# Mutating a nanobody against a GIY-YIG nuclease family protein

The nanobody initially covered a patch formed by the target's C-terminal tail, the helical stretch before it and a strand bearing two adjacent tyrosines. CDR1 and CDR2 met the tail, while CDR3 reached the tyrosines. The target was a GIY-YIG nuclease family protein from unclassified Colwelliaceae, possibly a single domain of it.

Target: MINCAVYILTNKKHGTLYIGATRDLPRRIDQHHLQAIDCFTSKYNLRTLVYYQLCDHFYVALTREKQLKNWRRQWKINLIEEDNPDWLDLSSHFA

Starting nanobody: QVQLVESGGGVVQAGGSLRLSCAASGSTFSIFRMAWYRQAPGNVRRLVAAIYAGTGRTNYEDSVRGRFTISRDNAENTVSLQMNSLKPEDTAIYYCNVKAVRRGTLREVESWGQGTQVTVSS

Predicted starting complex, target first:
């Protein structure tokens, strides 16, 4: 079962972007929805999952997270919109 | 595309019961949500009940809570709506709805059944 992932949260279409990596994406998204684990995402109400990439190993997710954090904002928007042009909340994929 | 086949509609007296069923088929998709909507004449289509494939979590419109039960069978590709204590205001066309992800992408697809009439007489 592959649950390691890099992911992007937002508060609205073209809003603030938060990039994270996790060993367990479904659990991490639940934690963000409860606003239990991170002051930044809680302060900016970052709960909408707009992108994820499942990885075979956590190290791959961490490496990808570092890459994405160095990207220009428009490049991250283009990545999201490749498969999710309407910025739908993808957390329901795991509900 | 996900193909949907609905059954179970009909005419019933107030206070009676009906069970709707919807079978989903299709390759290359992972269904994550199945739902029933309804549309009465002159009104917009509204959510009645939904069930999520992973957790089994359900959501109901307030007016049907406690009277209707949405469920999936063990095959995961059939959703049912048990409708008890039916009222004339439940008269509508009921539509099966599924949301899925195309395998290999994050792209969501949504599919609708053709609808089945439920008529509740006084």
């Amino acid at each position: 079962m592959i649950n390691c992932a890099v992911y992007i949260l937002t508060n609205k279409k073209h809003g603030t972007l938060y990039i994270g990596a996790t060993r367990d994406l479904p659990r991490r998204i639940d934690q963000h929805h409860l606003q239990a684990i991170d002051c930044f995402t809680s302060k900016y109400n970052l709960r909408t999952l707009v992108y994820y990439q499942l990885c075979d190993h956590f190290y791959v997710a961490l490496t990808r997270e570092k890459q994405l954090k160095n990207w220009r904002r428009q490049w991250k928007i283009n990545l999201i919109e490749e498969d999710n042009p309407d910025w739908l909340d993808l957390s329901s994929h795991f509900a | 595309q996900v193909q949907l086949v609905e059954s179970g509609g009909g005419v019933v007296q107030a206070g009676g019961s009906l069970r709707l069923s919807c079978a989903a088929s299709g390759s290359t998709f992972s269904i994550f949500r199945m739902a029933w909507y309804r549309q009465a004449p002159g009104n917009v289509r509204r959510l009645v009940a939904a069930i999520y494939a992973g957790t089994g979590r359900t959501n109901y419109e307030d007016s049907v809570r406690g009277r209707f039960t949405i469920s999936r069978d063990n095959a995961e590709n059939t959703v049912s709506l048990q409708m008890n204590s039916l009222k004339p205001e439940d008269t509508a066309i009921y539509y099966c709805n599924v949301k899925a992800v195309r395998r290999g992408t994050l792209r969501e697809v949504e599919s609708w059944g053709q609808g089945t009439q439920v008529t509740v007489s006084s």

Every structure and binding outcome described here was computed, not measured. Residues are numbered sequentially along each chain, without an antibody scheme. Each variant was made from and compared with the baseline, the best design up to that point.

## F32N

The binder's Phe32, in CDR1, rested against target Ser92 and His93. The sequence containing F32N was predicted to bind far more loosely. It gave no reliable pose, and a small polar amide was probably a poor substitute for a hydrophobic ring against the histidine.

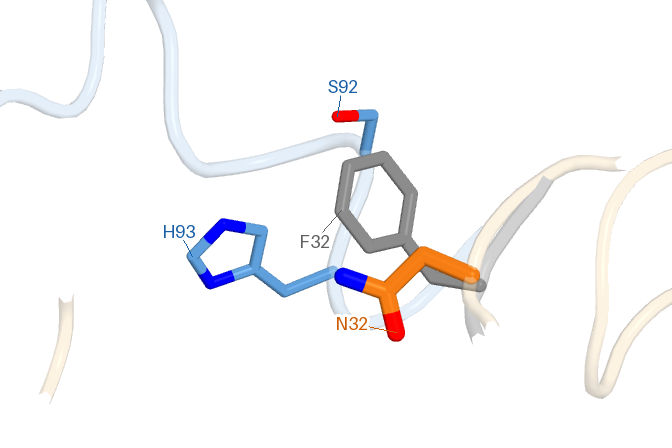
F32N overlaid on the earlier pose, with the old side chain gray, the new one orange and target Ser92 and His93 blue. Throughout, dashed lines are the polar contacts of just the one model drawn; the text follows the consensus of the predictions, so the two can differ.

## F32L/L106D

Phe32 was mutated again, together with CDR3's Leu106, which packed against target Tyr51, Tyr52, Asp83 and Leu90 and hydrogen-bonded to Asp83 through its backbone. This variant's predicted affinity was far below the baseline's. The complex could not be modelled with confidence. An aspartate among hydrophobic residues and beside another acid seemed the likelier problem, though neither mutation was tested alone.

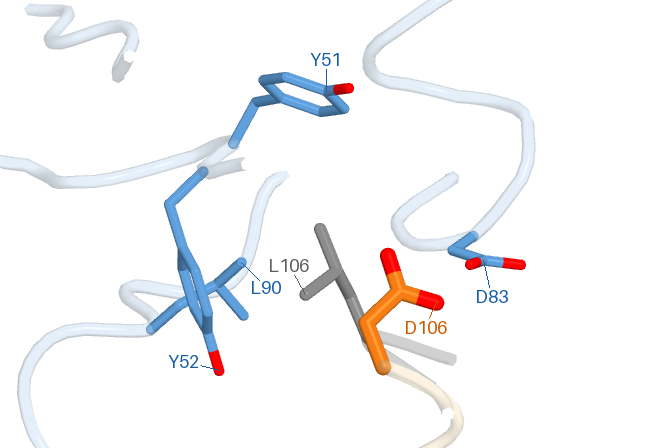
L106D overlaid on the earlier pose, near target Tyr51, Tyr52, Asp83 and Leu90.

## G54R

In CDR2, Gly54 made only a backbone-to-backbone hydrogen bond with target Ala95. G54R was computed to be an affinity-enhancing change and became the baseline. The arginine kept that bond, packed against target Pro26 and Phe94, hydrogen-bonded to the Phe94 backbone and formed a salt bridge with Asp30. Its long, charged side chain apparently reached surface that glycine had left unused.

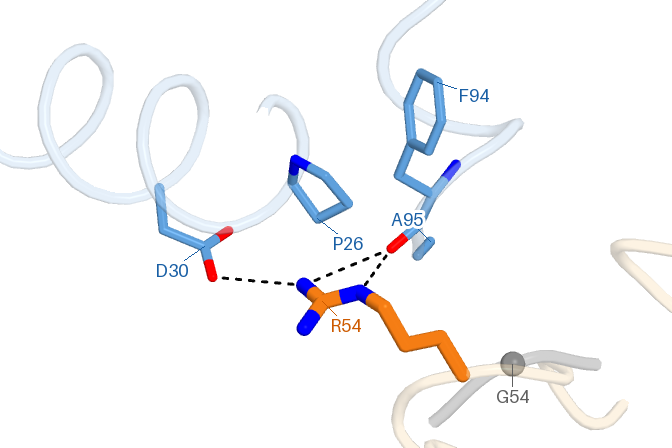
G54R with target Pro26, Asp30, Phe94 and Ala95.

## R54I/L106G

This variant replaced Arg54, with its bridge to target Asp30, and Leu106, which lay against the target's tyrosine pair. The sequence containing both mutations was predicted to bind much more weakly. No dependable pose emerged. Isoleucine could not form a salt bridge and glycine offered no side chain to pack, so either loss may have contributed.

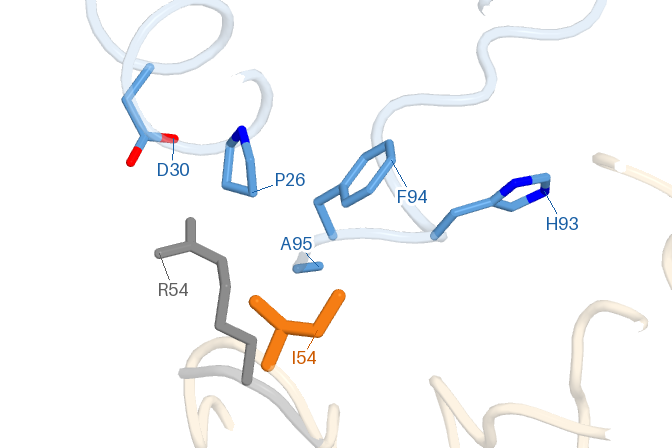
R54I overlaid on the earlier pose, near target Pro26, Asp30, His93, Phe94 and Ala95.

## R54Y/R107K

Arg54 was mutated this time with CDR3's Arg107, which touched target Asp83 and formed a salt bridge to it. The variant's modelled affinity was higher than the baseline's, and both mutations were carried forward.

Tyr54 packed against target Leu54 and Phe94, while Lys107 stayed against Asp83 without the bridge. The binder's Thr55 moved from target Ala95 to Pro26 and Phe94, its Arg57 took over the bridge to Asp30, and its Phe32 left Ser92. CDR2 may have benefited from adding an aromatic contact while keeping a charge pair, but the two mutations were not separated.

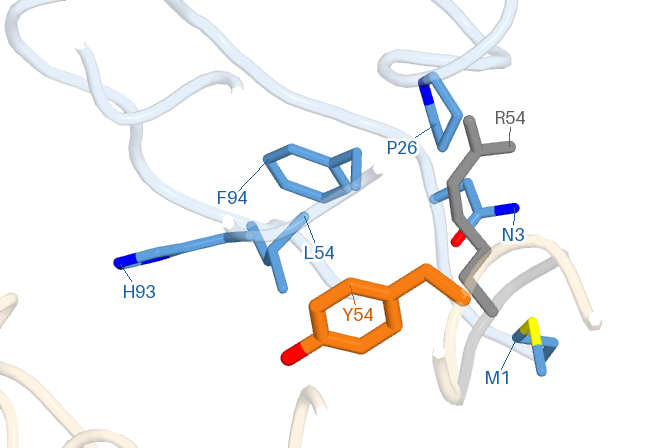
R54Y, with the old binder overlaid on the new pose, near target Met1, Asn3, Pro26, Leu54, His93 and Phe94.

## T55S

Thr55 in CDR2 sat against target Pro26 and Phe94. T55S was predicted to be an affinity-reducing change. The serine instead hydrogen-bonded to the backbone of target Ala95. Although a few contacts appeared elsewhere, the binder's Tyr54 left target Leu54, and Arg57 lost its bonds to Asp30 and the Phe94 backbone. Threonine's methyl group may have helped hold the loop in place.

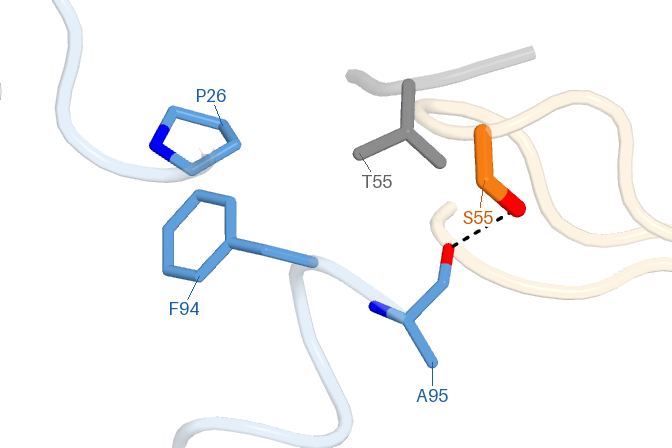
T55S with target Pro26, Phe94 and Ala95.

## Y54A/L106F

The binder's Tyr54 contacted target Leu54 and Phe94, and its Leu106 contacted target Tyr51, Tyr52 and Asp83. The sequence containing Y54A/L106F was expected to bind far less tightly. Its pose was too uncertain to interpret. Alanine gave up the ring, and phenylalanine may have fitted the leucine's site poorly.

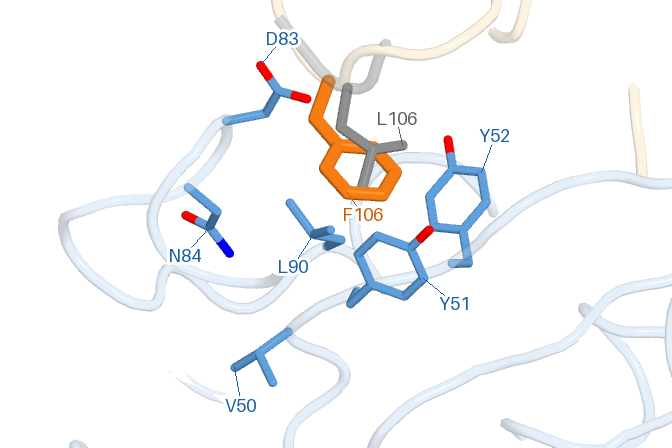
L106F with target Val50, Tyr51, Tyr52, Asp83, Asn84 and Leu90.

## Y52F/L106G

The binder's own Tyr52, in CDR2, lay against target Ala95 and was mutated along with Leu106, the partner of the target's tyrosines. Predicted affinity fell far below that of the baseline. Phe52 kept the Ala95 contact, but Gly106 only grazed Asp83, and the binder's Glu108 stopped packing against target His93. Removing the leucine side chain was the more plausible cause.

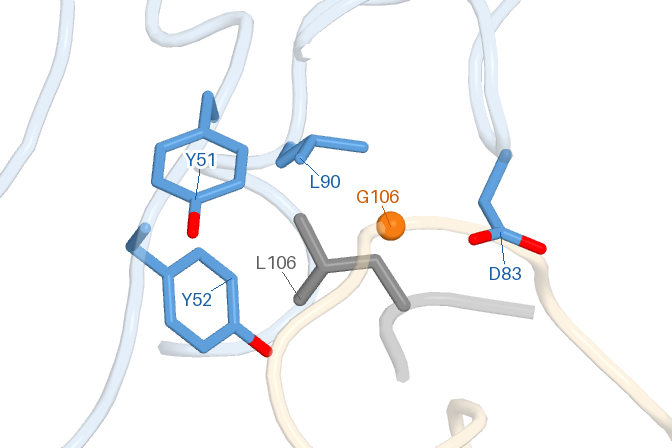
L106G with target Tyr51, Tyr52, Asp83 and Leu90.

## F32H/A53K

Phe32 packed against target His93, while Ala53 in CDR2 just brushed target Met1. Together the mutations were computed to be a strongly affinity-reducing change. His32 still met His93 and hydrogen-bonded to its backbone, whereas Lys53 found no stable partner. The binder's Glu108 lost His93, and Arg57 lost its bond to the Phe94 backbone. The new hydrogen bond apparently did not offset these losses.

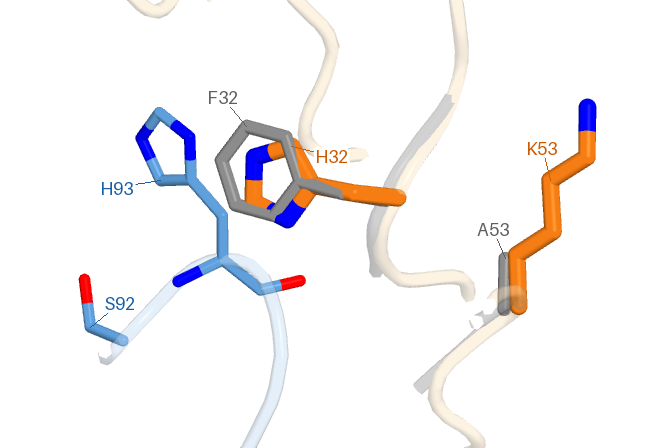
F32H/A53K with target Ser92 and His93.

## A53M/T105G

Ala53 and CDR3's Thr105 were peripheral, making marginal contact with target Met1 and Asp83 respectively. The sequence containing A53M/T105G was predicted to bind more tightly and became the baseline. Both new residues remained marginal, and Leu106 stopped packing against target Asp83, so the contacts did not explain the gain. An effect on loop shape was possible.

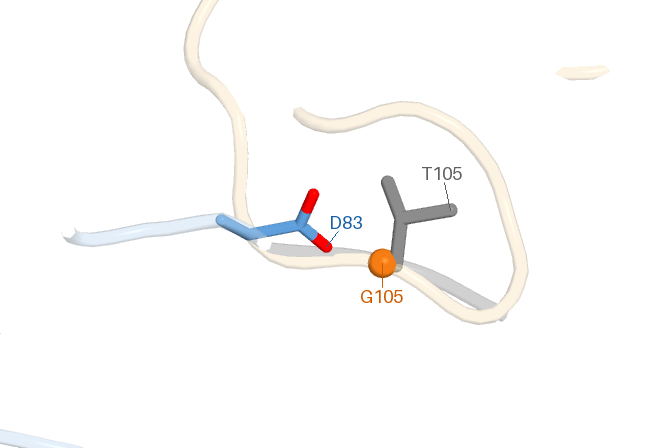
T105G beside target Asp83.

## G105A

The newly introduced Gly105 scarcely reached target Asp83. The G105A variant's computed affinity was lower than the baseline's. Alanine made no more contact, while the binder lost Lys107's packing on Asp83, along with Tyr52's packing and Glu108's hydrogen bond at target His93. Glycine may have allowed a CDR3 backbone shape that even a methyl group disfavored.

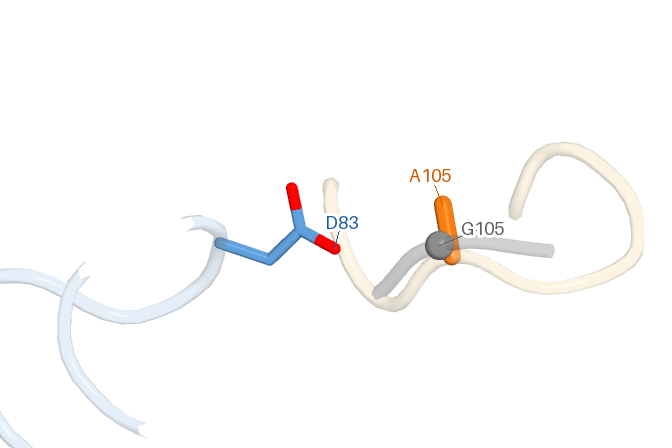
G105A beside target Asp83.

## L106F/E108S

Leu106 now packed against target Tyr51, Tyr52 and Leu90, with its backbone bonded to Asp83. Nearby in CDR3, Glu108 touched and hydrogen-bonded to target His93. The pair was predicted to be a sharply affinity-reducing change. Phe106 reached all of the leucine's partners but lacked the backbone bond, Ser108 hardly met His93, and the binder's Tyr52 also left that histidine. Hydrophobic contact alone was seemingly not enough.

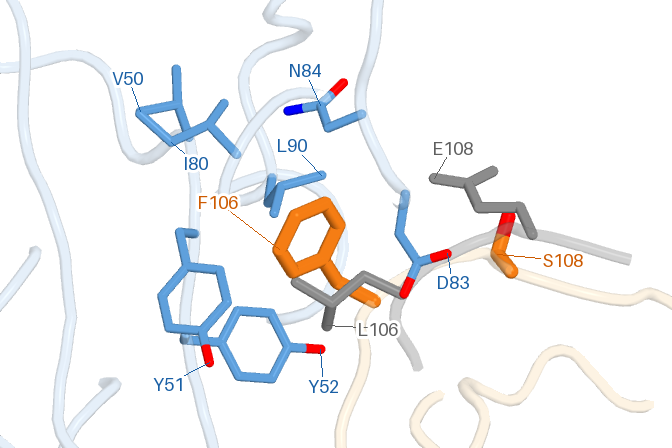
L106F/E108S with target Val50, Tyr51, Tyr52, Ile80, Asp83, Asn84 and Leu90.

## Y54M/R57F

Tyr54 lay against target Met1, Leu54 and Phe94. Arg57, also in CDR2, bridged to target Asp30, bonded to the Phe94 backbone and touched Ala95. The sequence containing Y54M/R57F was modelled as binding more loosely. Met54 packed against target Pro26, Leu54 and Phe94, but Phe57 kept only Ala95. The missing polar bonds were the more likely cause.

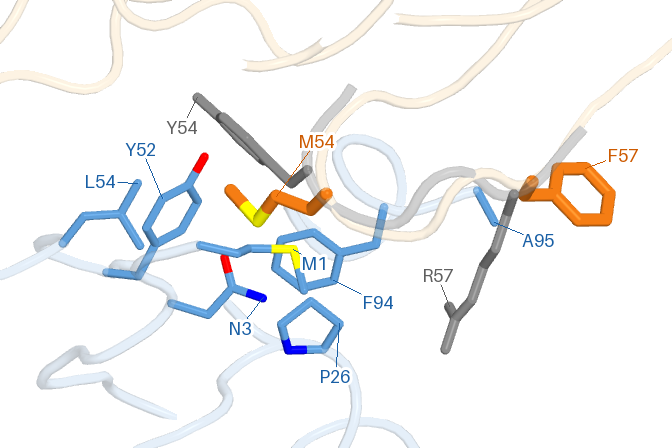
Y54M/R57F with target Met1, Asn3, Pro26, Tyr52, Leu54, Phe94 and Ala95.

## R57N/K107Y

This variant replaced two basic residues, Arg57 at target Asp30 and Lys107 at target Asp83. Its predicted affinity was much lower than the baseline's. Asn57 touched and hydrogen-bonded to Ala95 but made no bridge, and Tyr107 had little contact with Asp83. The binder's Tyr52 and Thr55 also lost interactions with target Phe94. Removing positive charge opposite both acids probably hurt.

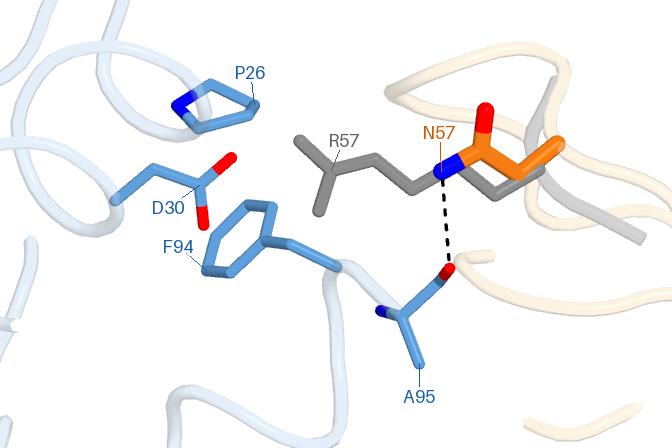
R57N with target Pro26, Asp30, Phe94 and Ala95.

## M53S

Met53 made only glancing contact with target Met1. M53S was computed to be an affinity-reducing change. Serine had no persistent target contact, and the neighboring binder residue, Tyr52, lost target His93. The methionine may have supported CDR2 indirectly, though the contacts left this unclear.

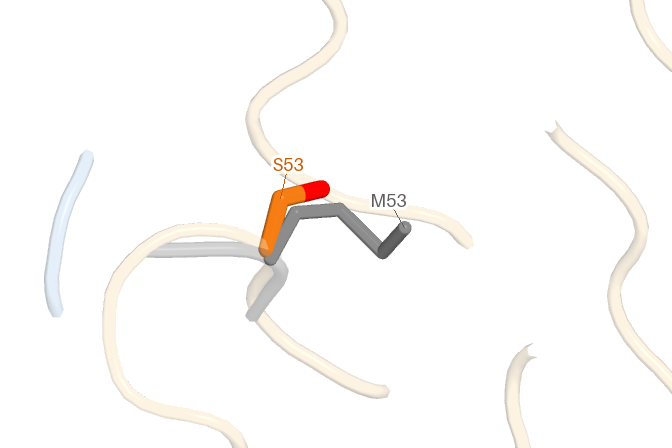
M53S, with no target residue close enough to be drawn.

## F32L/V101I

Phe32 rested on target His93, which CDR3's Val101 only skimmed. The sequence containing F32L/V101I was predicted to bind about as tightly as the baseline, which was retained. Leu32 kept His93, Ile101 reached target Tyr52, and the binder's Arg103 bridged to target Asp56. However, Glu108 lost His93, and Arg57 switched its backbone partner from Phe94 to Ala95. Gains and losses seemed to cancel, suggesting that position 32 did not strictly need a ring.

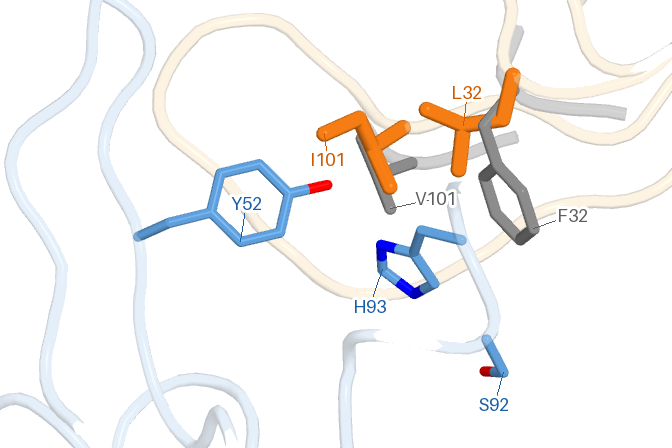
F32L/V101I with target Tyr52, Ser92 and His93.

## Y54V/T55V

Tyr54 covered target Met1, Leu54 and Phe94, while Thr55 packed against Pro26 and Phe94 and bonded to the Phe94 backbone. The variant's expected affinity was far below the baseline's. No trustworthy pose was found. Valine lacked both tyrosine's reach and threonine's hydroxyl, and either could have mattered.

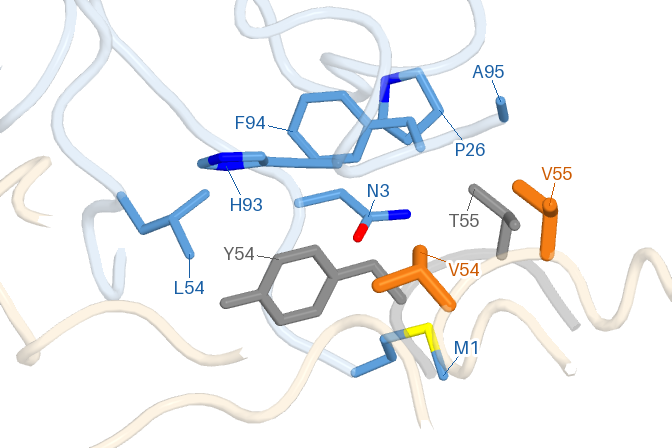
Y54V/T55V with target Met1, Asn3, Pro26, Leu54, His93, Phe94 and Ala95.

## The final design

The best design carried A53M/G54Y/T105G/R107K. It was predicted to bind far better than the starting nanobody, with a moderately confident interface.

Final nanobody: QVQLVESGGGVVQAGGSLRLSCAASGSTFSIFRMAWYRQAPGNVRRLVAAIYMYTGRTNYEDSVRGRFTISRDNAENTVSLQMNSLKPEDTAIYYCNVKAVRRGGLKEVESWGQGTQVTVSS

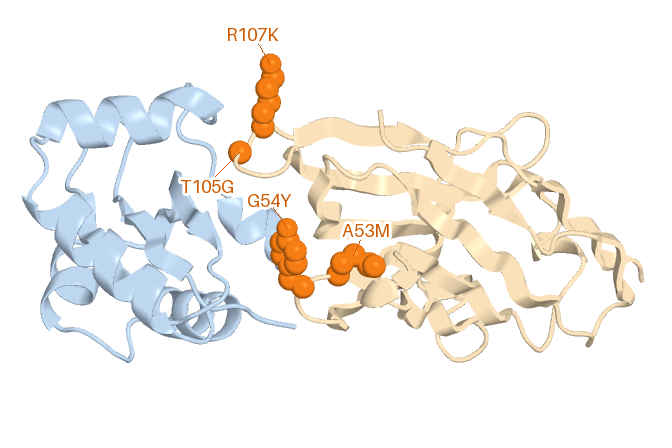
The final complex, with the target pale blue, the binder pale orange and the side chains that differ from the start as orange spheres.

## What this target wants from a binder

The predictions favored leucine at binder position 106, against target Tyr51, Tyr52 and Leu90, with a backbone bond to Asp83. Every variant with aspartate, glycine or phenylalanine there fared far worse, although each carried a second mutation.

In CDR2, they favored a large side chain at 54 and threonine at 55, both on target Phe94, with an arginine bridging to Asp30, best supplied from position 57. The binder's Tyr52 lay along the target's tail. Target His93 was best met by a hydrophobic residue at 32, supported by Glu108, and Asp83 by a basic residue at 107. At the edges, methionine was preferred to serine at 53, and glycine to alanine at 105.

The predictions argued against a small polar residue at 32, serine at 55, and combinations that shortened position 54 to alanine or valine or left Asp30 without a positive partner.